# Reading an arginine-edged groove on CtsR

At the edge of this binding site, just before a run of four glycines, the target holds out an arginine: long, positively charged, and set beside a loop with almost no side chains of its own. Any binder lying across the site has to come to terms with it. The target is CtsR, a repressor of heat-shock genes in Gram-positive bacteria, in a form from Eubacteriales. The binder is a small helical protein of 93 residues. Everything said here about binding, the shapes of the complexes and the outcomes alike, was computed by a predictive model; none of it was measured in an assay.

Target sequence: MPSLVDFIEEYIKQMLQKSEVVLIRRNELAEKFDCVPSQINYVLSTRFTIDRGYVVESRRGGGGYIKILKLNAKEKDKLLEILYKTVGNEISLAGALGLVERLFDDELITFREASMIDNVIRRVTGHDKSRKGDMFRAEILKSMLMALLKGG

Starting binder sequence: SKKNALAIALLKAAGIDPAIIAAIRKKLDENAGDSDRPYTPAIQADNLEFSLREFMDEAYEEDDVTEEEEKQLGKLFQLGLQLKVERRKRARQ

Predicted starting complex, target first:
């Protein structure tokens, strides 16, 4: 019998058939399926993983949007490049830590590695919201990701 | 409410300050919804993971985060990672 999770997954997959990129608000999905926001996160974490050919980027906050990209065969070989584009030239503290959590969910980094990145990012860049702080944070995160993902 | 008793117990076991637990409890109640669907321990754990992230995102928007609050945010991040481990185990069964 199809579950709520199966219905949500199929809906998102149908949107991805029409476009390589889907941008939707988490609360809109939750309203459509009459479910709680954490159930949407469950679907994204278990059914839309990198090893299944998806990259999920979510903005912070429960009302934020979710960006889902379907990787083609060539893009799967370029994971680090895609992550570099996701981090960009600037990233907020919340954005950086959210990406770390995603990489942990996809088993691309270990618990210890995620914890180490968290400590470094929070201690070194703190809550500096300035453009220079966001740029510095982005460079630190990219450097750490290169060391962790290119070597593996 | 008692329907989030497991989540509150996990927060207490992680050593989270009572004031922060109270704030997260409010998010747990909001994020639990009014659905007729069962509020199983697995759903409660996923709700906690989501509510932790909301709390941390809001905290990171504040200008005046103290050193003690940073320590608490670190504990919440670690609890979030543990909840992800448990979700992964459930998804593979």
């Amino acid at each position: 019998m199809p579950s709520l999770v199966d219905f949500i997954e199929e809906y998102i997959k149908q949107m991805l058939q029409k476009s390589e990129v889907v941008l939707i608000r988490r609360n809109e999905l939750a309203e459509k399926f009459d479910c709680v926001p954490s159930q949407i996160n469950y679907v994204l974490s278990t059914r839309f993983t990198i090893d299944r050919g998806y990259v999920v980027e979510s903005r912070r906050g429960g009302g934020g949007y979710i960006k889902i990209l379907k990787l083609n065969a060539k893009e799967k070989d370029k994971l680090l490049e895609i992550l570099y584009k996701t981090v960009g030239n600037e990233i907020s503290l919340a954005g950086a830590l959210g990406l770390v959590e995603r990489l942990f969910d996809d088993e691309l980094i270990t618990f210890r590695e995620a914890s180490m990145i968290d400590n470094v990012i929070r201690r070194v860049t703190g809550h500096d919201k300035s453009r220079k702080g966001d740029m510095f944070r982005a460079e630190i995160l990219k450097s750490m990701l290169m060391a962790l993902l290119k070597g593996g | 409410s008692k329907k989030n008793a497991l989540a509150i117990a996990l927060l207490k076991a992680a050593g989270i300050d009572p004031a922060i637990i109270a704030a997260i409890r409010k998010k747990l109640d909001e994020n639990a919804g009014d659905s007729d669907r069962p509020y199983t321990p697995a759903i409660q754990a996923d709700n906690l993971e989501f509510s932790l992230r909301e709390f941390m995102d809001e905290a990171y928007e504040e200008d005046d985060v103290t050193e003690e609050e940073e320590k608490q945010l670190g504990k919440l991040f670690q609890l979030g990672l543990q909840l992800k481990v448990e979700r992964r185990k459930r998804a593979r069964q």

The arginine is the target's R60. In the starting model, the binder's third helix ran past it, with R53 and D57 against R60, F50 against R26, P37, S38 and N41, and Y60 over L93, A94 and L97. The fourth helix laid F77, L81 and V85 along a greasier stretch that included F104, F111 and A114, while charged residues on both sides paired around the rim. Each mutant below was compared with the baseline, meaning the best design up to that point.

## M56K + G80Q

A change was made to the binder: M56K + G80Q. The predicted outcome for binding was a decline, and the baseline stayed as it was. On the third helix, M56 had only brushed the target's E101, whereas K56 formed a salt bridge with it. On the fourth, G80 had touched nothing, and Q80 hydrogen-bonded to E101. Elsewhere, R37 lost its packing on L4, F50 its contact with S38, and E61 its backbone hydrogen bond to K129. Those losses may have outweighed the new polar contacts.

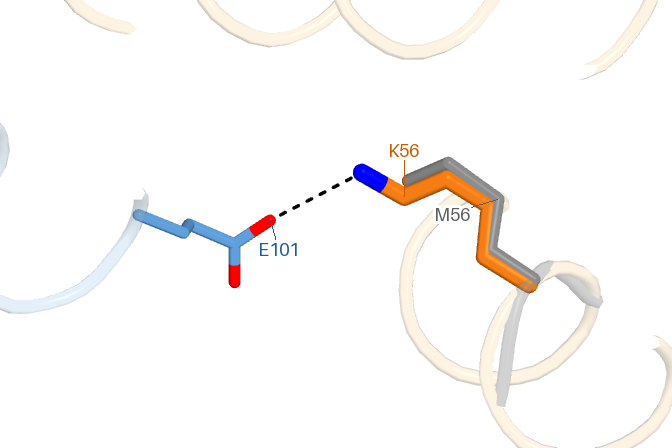
Close-up of M56K, with the old side chain in gray, the new one in orange and the target's E101 in blue. Only one of the repeated predictions is pictured each time, with dashes for its possible hydrogen bonds; the discussion ignores those that don't recur across predictions.

## E70Y + Q82W

The E70Y + Q82W mutant, set against the baseline, was predicted to be a much weaker binder of the target, and it was not carried forward. Both positions lie on the fourth helix. E70 had held R122 in a salt bridge and had both packed on and hydrogen-bonded to H127; Q82 had packed on F111. The model could not place the mutant reliably, so its new contacts cannot be read. Tyrosine has no negative charge to offer R122, which may have contributed, but the two edits cannot be separated.

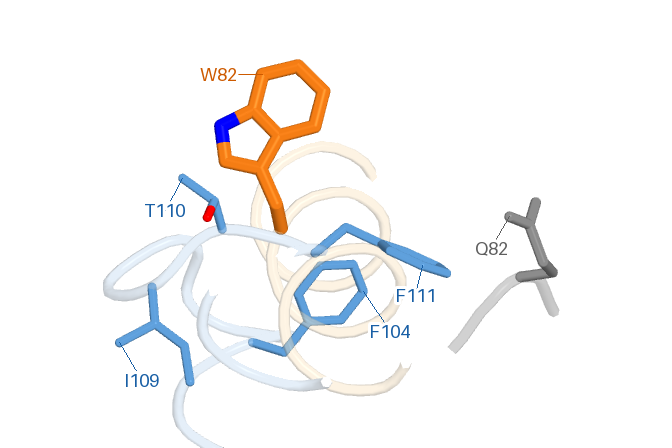
Close-up of Q82W near the target's F104, I109, T110 and F111.

## E62R + K89E

Against the target, the E62R + K89E mutant was predicted to perform worse than the baseline, which was kept. E62, in the loop after the third helix, had lightly touched H127 and K129; R62 made a backbone hydrogen bond to K129, while neighboring E61 lost its own. V65 also came off H127, and E70 lost its hydrogen bond there. K89 had no steady contact before or after the edit. Placing a positive side chain near the positive K129 was probably unhelpful, though K89E came with it.

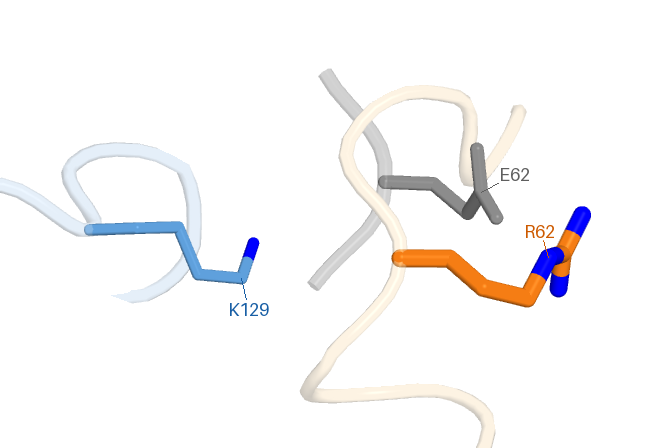
Close-up of E62R beside the target's K129.

## E61D + Q78H

With E61D + Q78H, the binder's engagement with the target was predicted to remain about as steady as before, so the baseline was retained. E61, at the end of the third helix, gave up its backbone hydrogen bond to K129, and D61 formed a salt bridge with R59 instead. On the fourth helix, H78 kept the packing on F111 but lost the hydrogen bond to S115. R37 gained a hydrogen bond to Q39 and E49 gained two, to N41 and R60, while R37 left L4 and Y60 left A94. Gains and losses seem roughly to have cancelled.

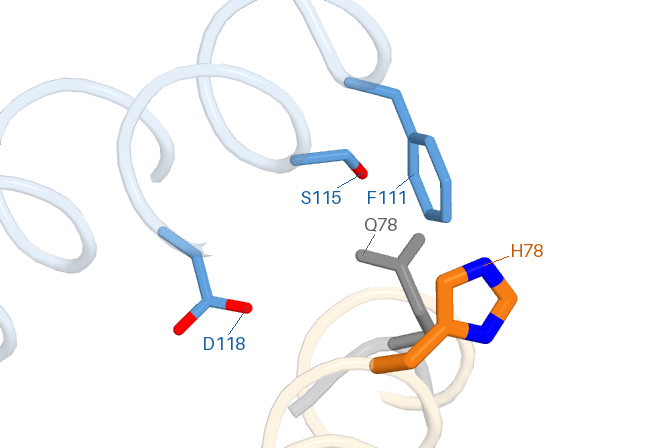
Close-up of Q78H near the target's F111, S115 and D118.

## R53K + F77L

A change was made to the binder: R53K + F77L. The predicted outcome for binding was a steep decline, and the baseline was unchanged. R53, on the third helix, had packed on R60, bridged to E101 and hydrogen-bonded to the backbone of A94. F77, on the fourth, had packed on L97, E101 and D118. No trustworthy pose emerged for the mutant. Leucine is smaller than phenylalanine and has no aromatic ring, so it may have filled that space poorly, but this pairing alone does not show which edit mattered.

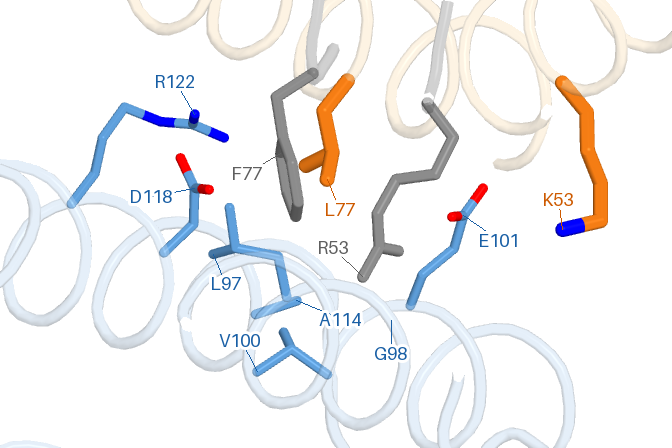
Close-up of R53K and F77L among the target's L97, G98, V100, E101, A114, D118 and R122.

## E70Q + K84N

The E70Q + K84N mutant, set against the baseline, was predicted to be a far weaker binder of the target, and it was set aside. E70 had paired with R122 and met H127; K84, further along the same helix, had packed on E101, F104 and D105 and bridged to both acids. Again the model gave no dependable pose. Both edits replaced a charged side chain with a neutral one opposite target residues of the opposite charge, a likely handicap at either position or both.

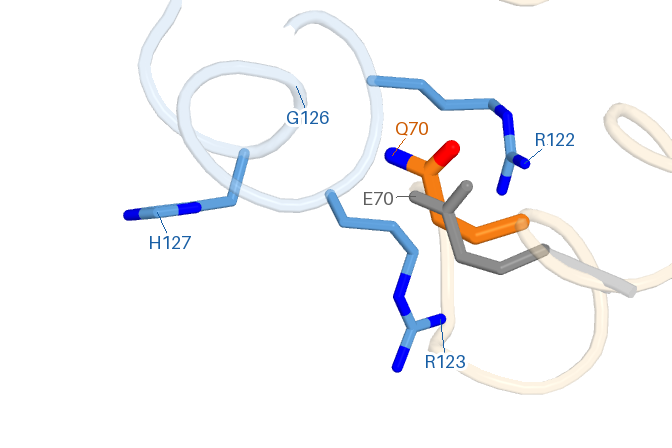
Close-up of E70Q near the target's R122, R123, G126 and H127.

## R53K + D57E

Against the target, the R53K + D57E mutant was predicted to perform better than the baseline, and it became the new baseline. K53 kept its salt bridge with E101 and packed on both R60 and E101, though the hydrogen bond to the backbone of A94 was gone. One turn along the third helix, D57 had only packed on R60; E57 hydrogen-bonded to the backbone of R60 and G61. Glutamate's extra length may have helped it there. Some contacts were lost: R37 with L4, Y60 with R122 and F77 with L97. The edits arrived together, so neither can claim the gain.

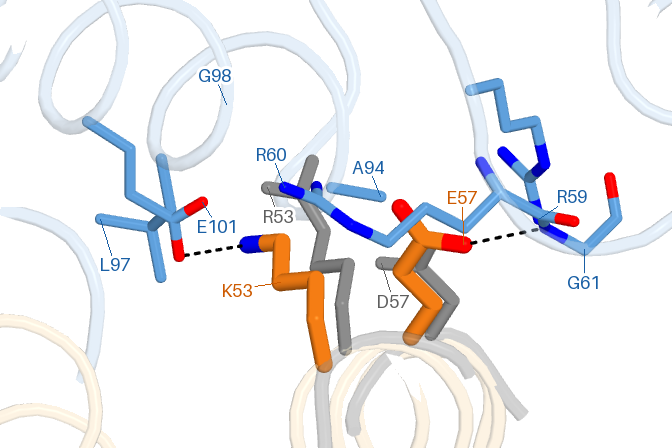
Close-up of R53K and D57E around the target's R59, R60, G61, A94, L97, G98 and E101.

## R37E + Y60W

With R37E + Y60W, the binder's engagement with the target was predicted to fade badly, and the baseline held. R37, in a loop, had grazed V36 and Q39; E37 had no lasting contact. On the third helix, W60 packed on the same L93, A94 and L97 that Y60 had covered. The visible losses were elsewhere: F50 and K53 both came away from R60, and K53 no longer packed on E101. Tryptophan's greater bulk may have disturbed the fit, but the contacts at position 60 do not themselves explain the result.

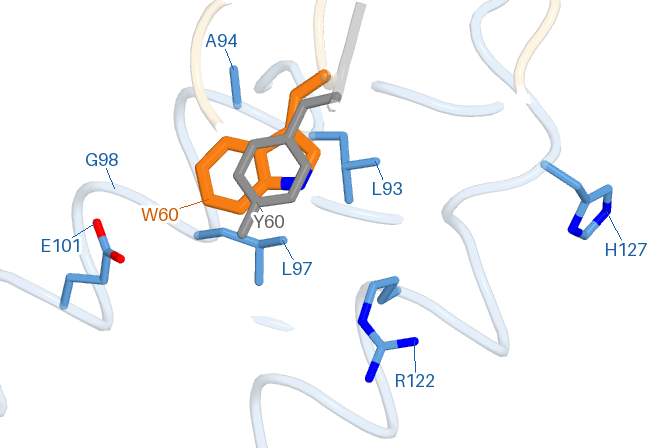
Close-up of Y60W near the target's L93, A94, L97, G98, E101, R122 and H127.

## D46W + L81I

A change was made to the binder: D46W + L81I. The predicted outcome for binding was a large decline, and the baseline was kept. D46, early in the third helix, had made only light contact with S38 and Y42. L81, in the middle of the fourth, had packed on F104, F111 and A114. The mutant's pose was too uncertain to interpret. Tryptophan is far bulkier than aspartate, which may have strained the fit, but a part played by L81I cannot be excluded.

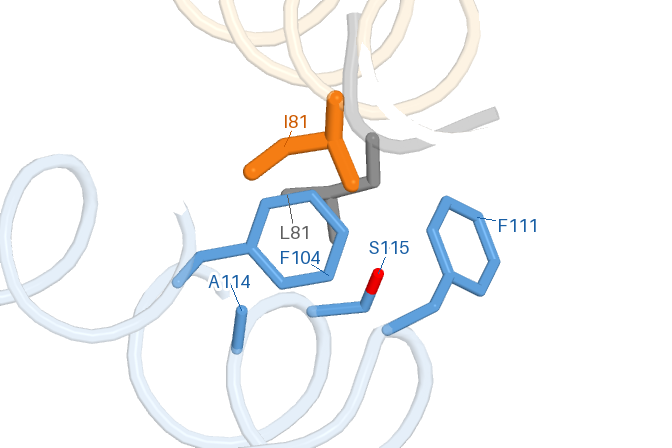
Close-up of L81I near the target's F104, F111, A114 and S115.

## E70R + A91I

The E70R + A91I mutant, set against the baseline, was predicted to be a far weaker binder of the target, and it went no further. E70 had been bridging to R122 and hydrogen-bonding to H127, while A91, near the end of the fourth helix, had packed on T46. The modelled complex was not reliable enough to show what replaced these contacts. An arginine at position 70 would put like charge against R122, a probable burden, although the larger isoleucine at 91 may also have mattered.

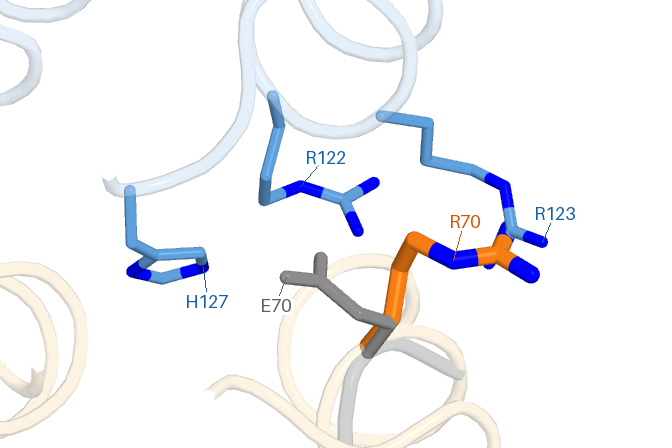
Close-up of E70R near the target's R122, R123 and H127.

## D63E + K71E

Against the target, the D63E + K71E mutant was predicted to perform better than the baseline, and it replaced it. At first sight the loop had lost something: D63 had bridged to K129, while E63 only skimmed H127 and K129. On the fourth helix, K71 and then E71 each lay lightly against R123. Elsewhere, E57 gained packing on R59 and F77 on A114. Exchanging a positive charge for a negative one beside R123 may have eased repulsion, but the pair was not tested apart.

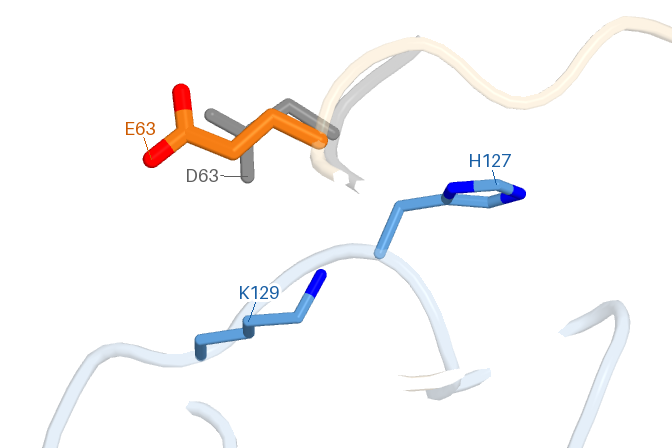
Close-up of D63E near the target's H127 and K129.

## Y60M + E67M

With Y60M + E67M, the binder's engagement with the target was predicted to fade, and the baseline was not replaced. M60 still packed on L93, A94 and L97. At the start of the fourth helix, however, E67 had bridged to R123, and M67 held nothing. V65 left H127, E70 lost its hydrogen bond to that histidine and F77 came off A114, against one new hydrogen bond from R37 to Q39. The loss of a charge pair at R123 is a plausible part of the cause.

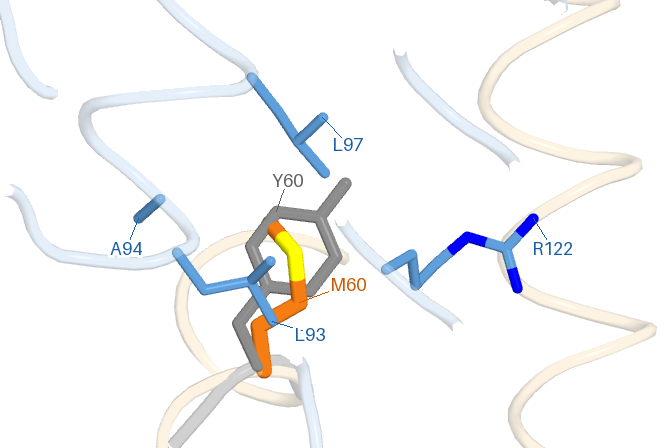
Close-up of Y60M near the target's L93, A94, L97 and R122.

## E62R + G80Q

A change was made to the binder: E62R + G80Q. The predicted outcome for binding was a decline, and the baseline remained in place. R62 again made a backbone hydrogen bond to K129, where E62 had no firm contact in this baseline. Q80 came only lightly against E101. F77 gained packing on V100, but F50 and K53 withdrew from R60, and K53 also stopped packing on E101. Weaker contact around R60 may account for the result better than anything at the edited positions.

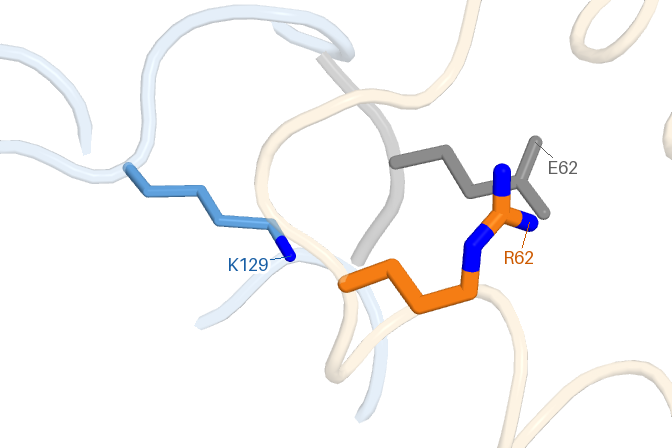
Close-up of E62R, paired with G80Q, beside the target's K129.

## E62R + E67D

The E62R + E67D mutant, set against the baseline, was predicted to be a much weaker binder of the target, and it was dropped. R62 merely skirted H127 and K129 this time. D67 lost the salt bridge that E67 had made with R123, perhaps because aspartate is shorter. F50 and K53 once more lost their packing on R60, and K53 its packing on E101. How much each edit contributed is not known.

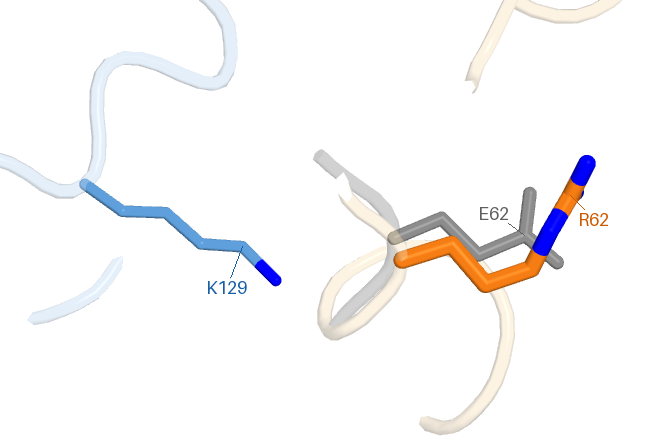
Close-up of E62R, paired with E67D, beside the target's K129.

## M56K + Q78K

Against the target, the M56K + Q78K mutant was predicted to perform far worse than the baseline, which stood. M56 had no firm contact in this baseline; Q78, on the fourth helix, had packed on F111. The model did not settle on a believable pose. A charged lysine is probably a poor neighbor for the aromatic F111, though M56K may have added to the damage.

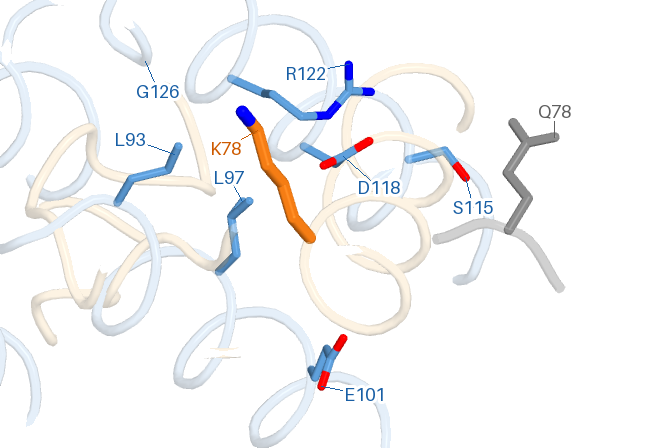
Close-up of Q78K near the target's L93, L97, E101, S115, D118, R122 and G126.

## N47G + E63V

With N47G + E63V, the binder's engagement with the target was predicted to fade sharply, and the baseline was left alone. N47, on the third helix, had lightly touched S38, and E63 had skimmed H127 and K129. No reliable pose was found for the mutant. Such slight contacts hardly explain so large a drop; glycine's flexibility may have loosened the helix itself.

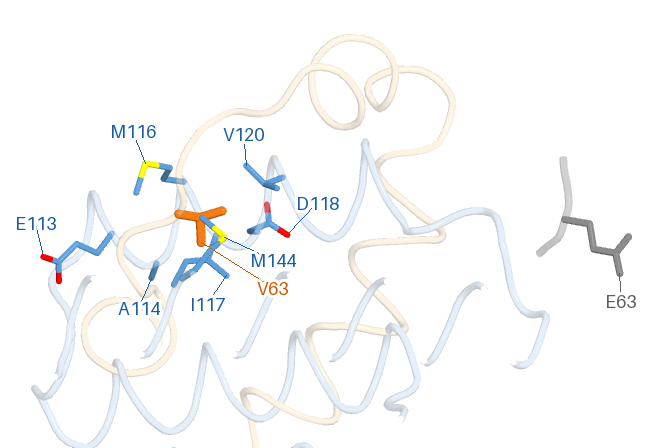
Close-up of E63V, drawn with the target's E113, A114, M116, I117, D118, V120 and M144.

## A32Y + F50I

A change was made to the binder: A32Y + F50I. The predicted outcome for binding was a severe decline, and the baseline again stayed put. On the second helix, A32 had grazed V36, and Y32 grazed P37. F50 had packed on R26, P37, S38 and R60; I50 reached only S38 and N41. K53 and E54 also lost their packing on R60, and K53 its packing on E101, despite a new hydrogen bond from Y60 to R122 and packing of F77 on L97. Isoleucine, smaller and without an aromatic ring, probably covered this corner less well.

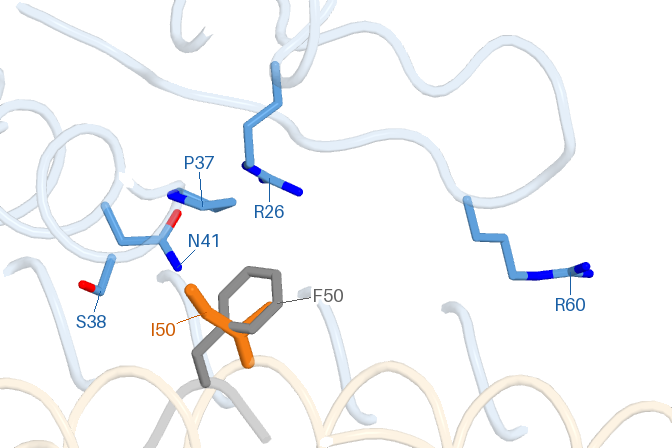
Close-up of F50I near the target's R26, P37, S38, N41 and R60.

## The design that remained

The best design was the starting binder carrying R53K, D57E, D63E and K71E. It was predicted to be a far stronger binder than the start, with a confident modelled interface.

Final binder sequence: SKKNALAIALLKAAGIDPAIIAAIRKKLDENAGDSDRPYTPAIQADNLEFSLKEFMEEAYEEEDVTEEEEEQLGKLFQLGLQLKVERRKRARQ

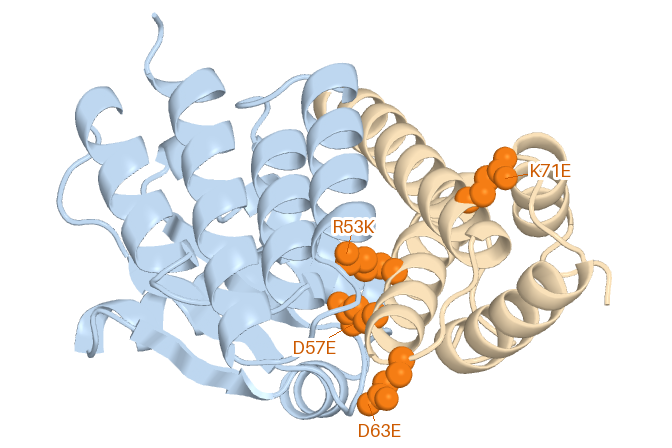
The whole final complex, with the target in pale blue, the binder in pale orange and the side chains that differ from the start as orange spheres.

## What this target wants from a binder

The predictions favor a third helix that settles closely around R60. Position 50 appears to want a broad aromatic side chain, position 53 a lysine that can pair with E101, and position 57 a glutamate that can reach the backbone of R60 and G61. Position 60 seems best left as tyrosine: tryptophan and methionine kept its main contacts, yet both came in weaker mutants.

On the fourth helix, the predictions favor acids facing the target's R122 and R123. Every replacement of E70, whether aromatic, neutral or positive, came in a much weaker mutant, and both changes to E67 lost its salt bridge. Further along, F77 and L81 supply the greasy contacts, and K84 answers E101 and D105. Position 78 tolerated histidine in one pair, while lysine appeared in a far weaker one.

What to avoid is extra positive charge near K129, since E62R came with a weaker prediction in all three pairings, and new side chains whose local contacts are bought by loosening the grip on R60. Because every edit was tried in a pair, these are leanings rather than rules, and only experiment could show whether any of these designs binds.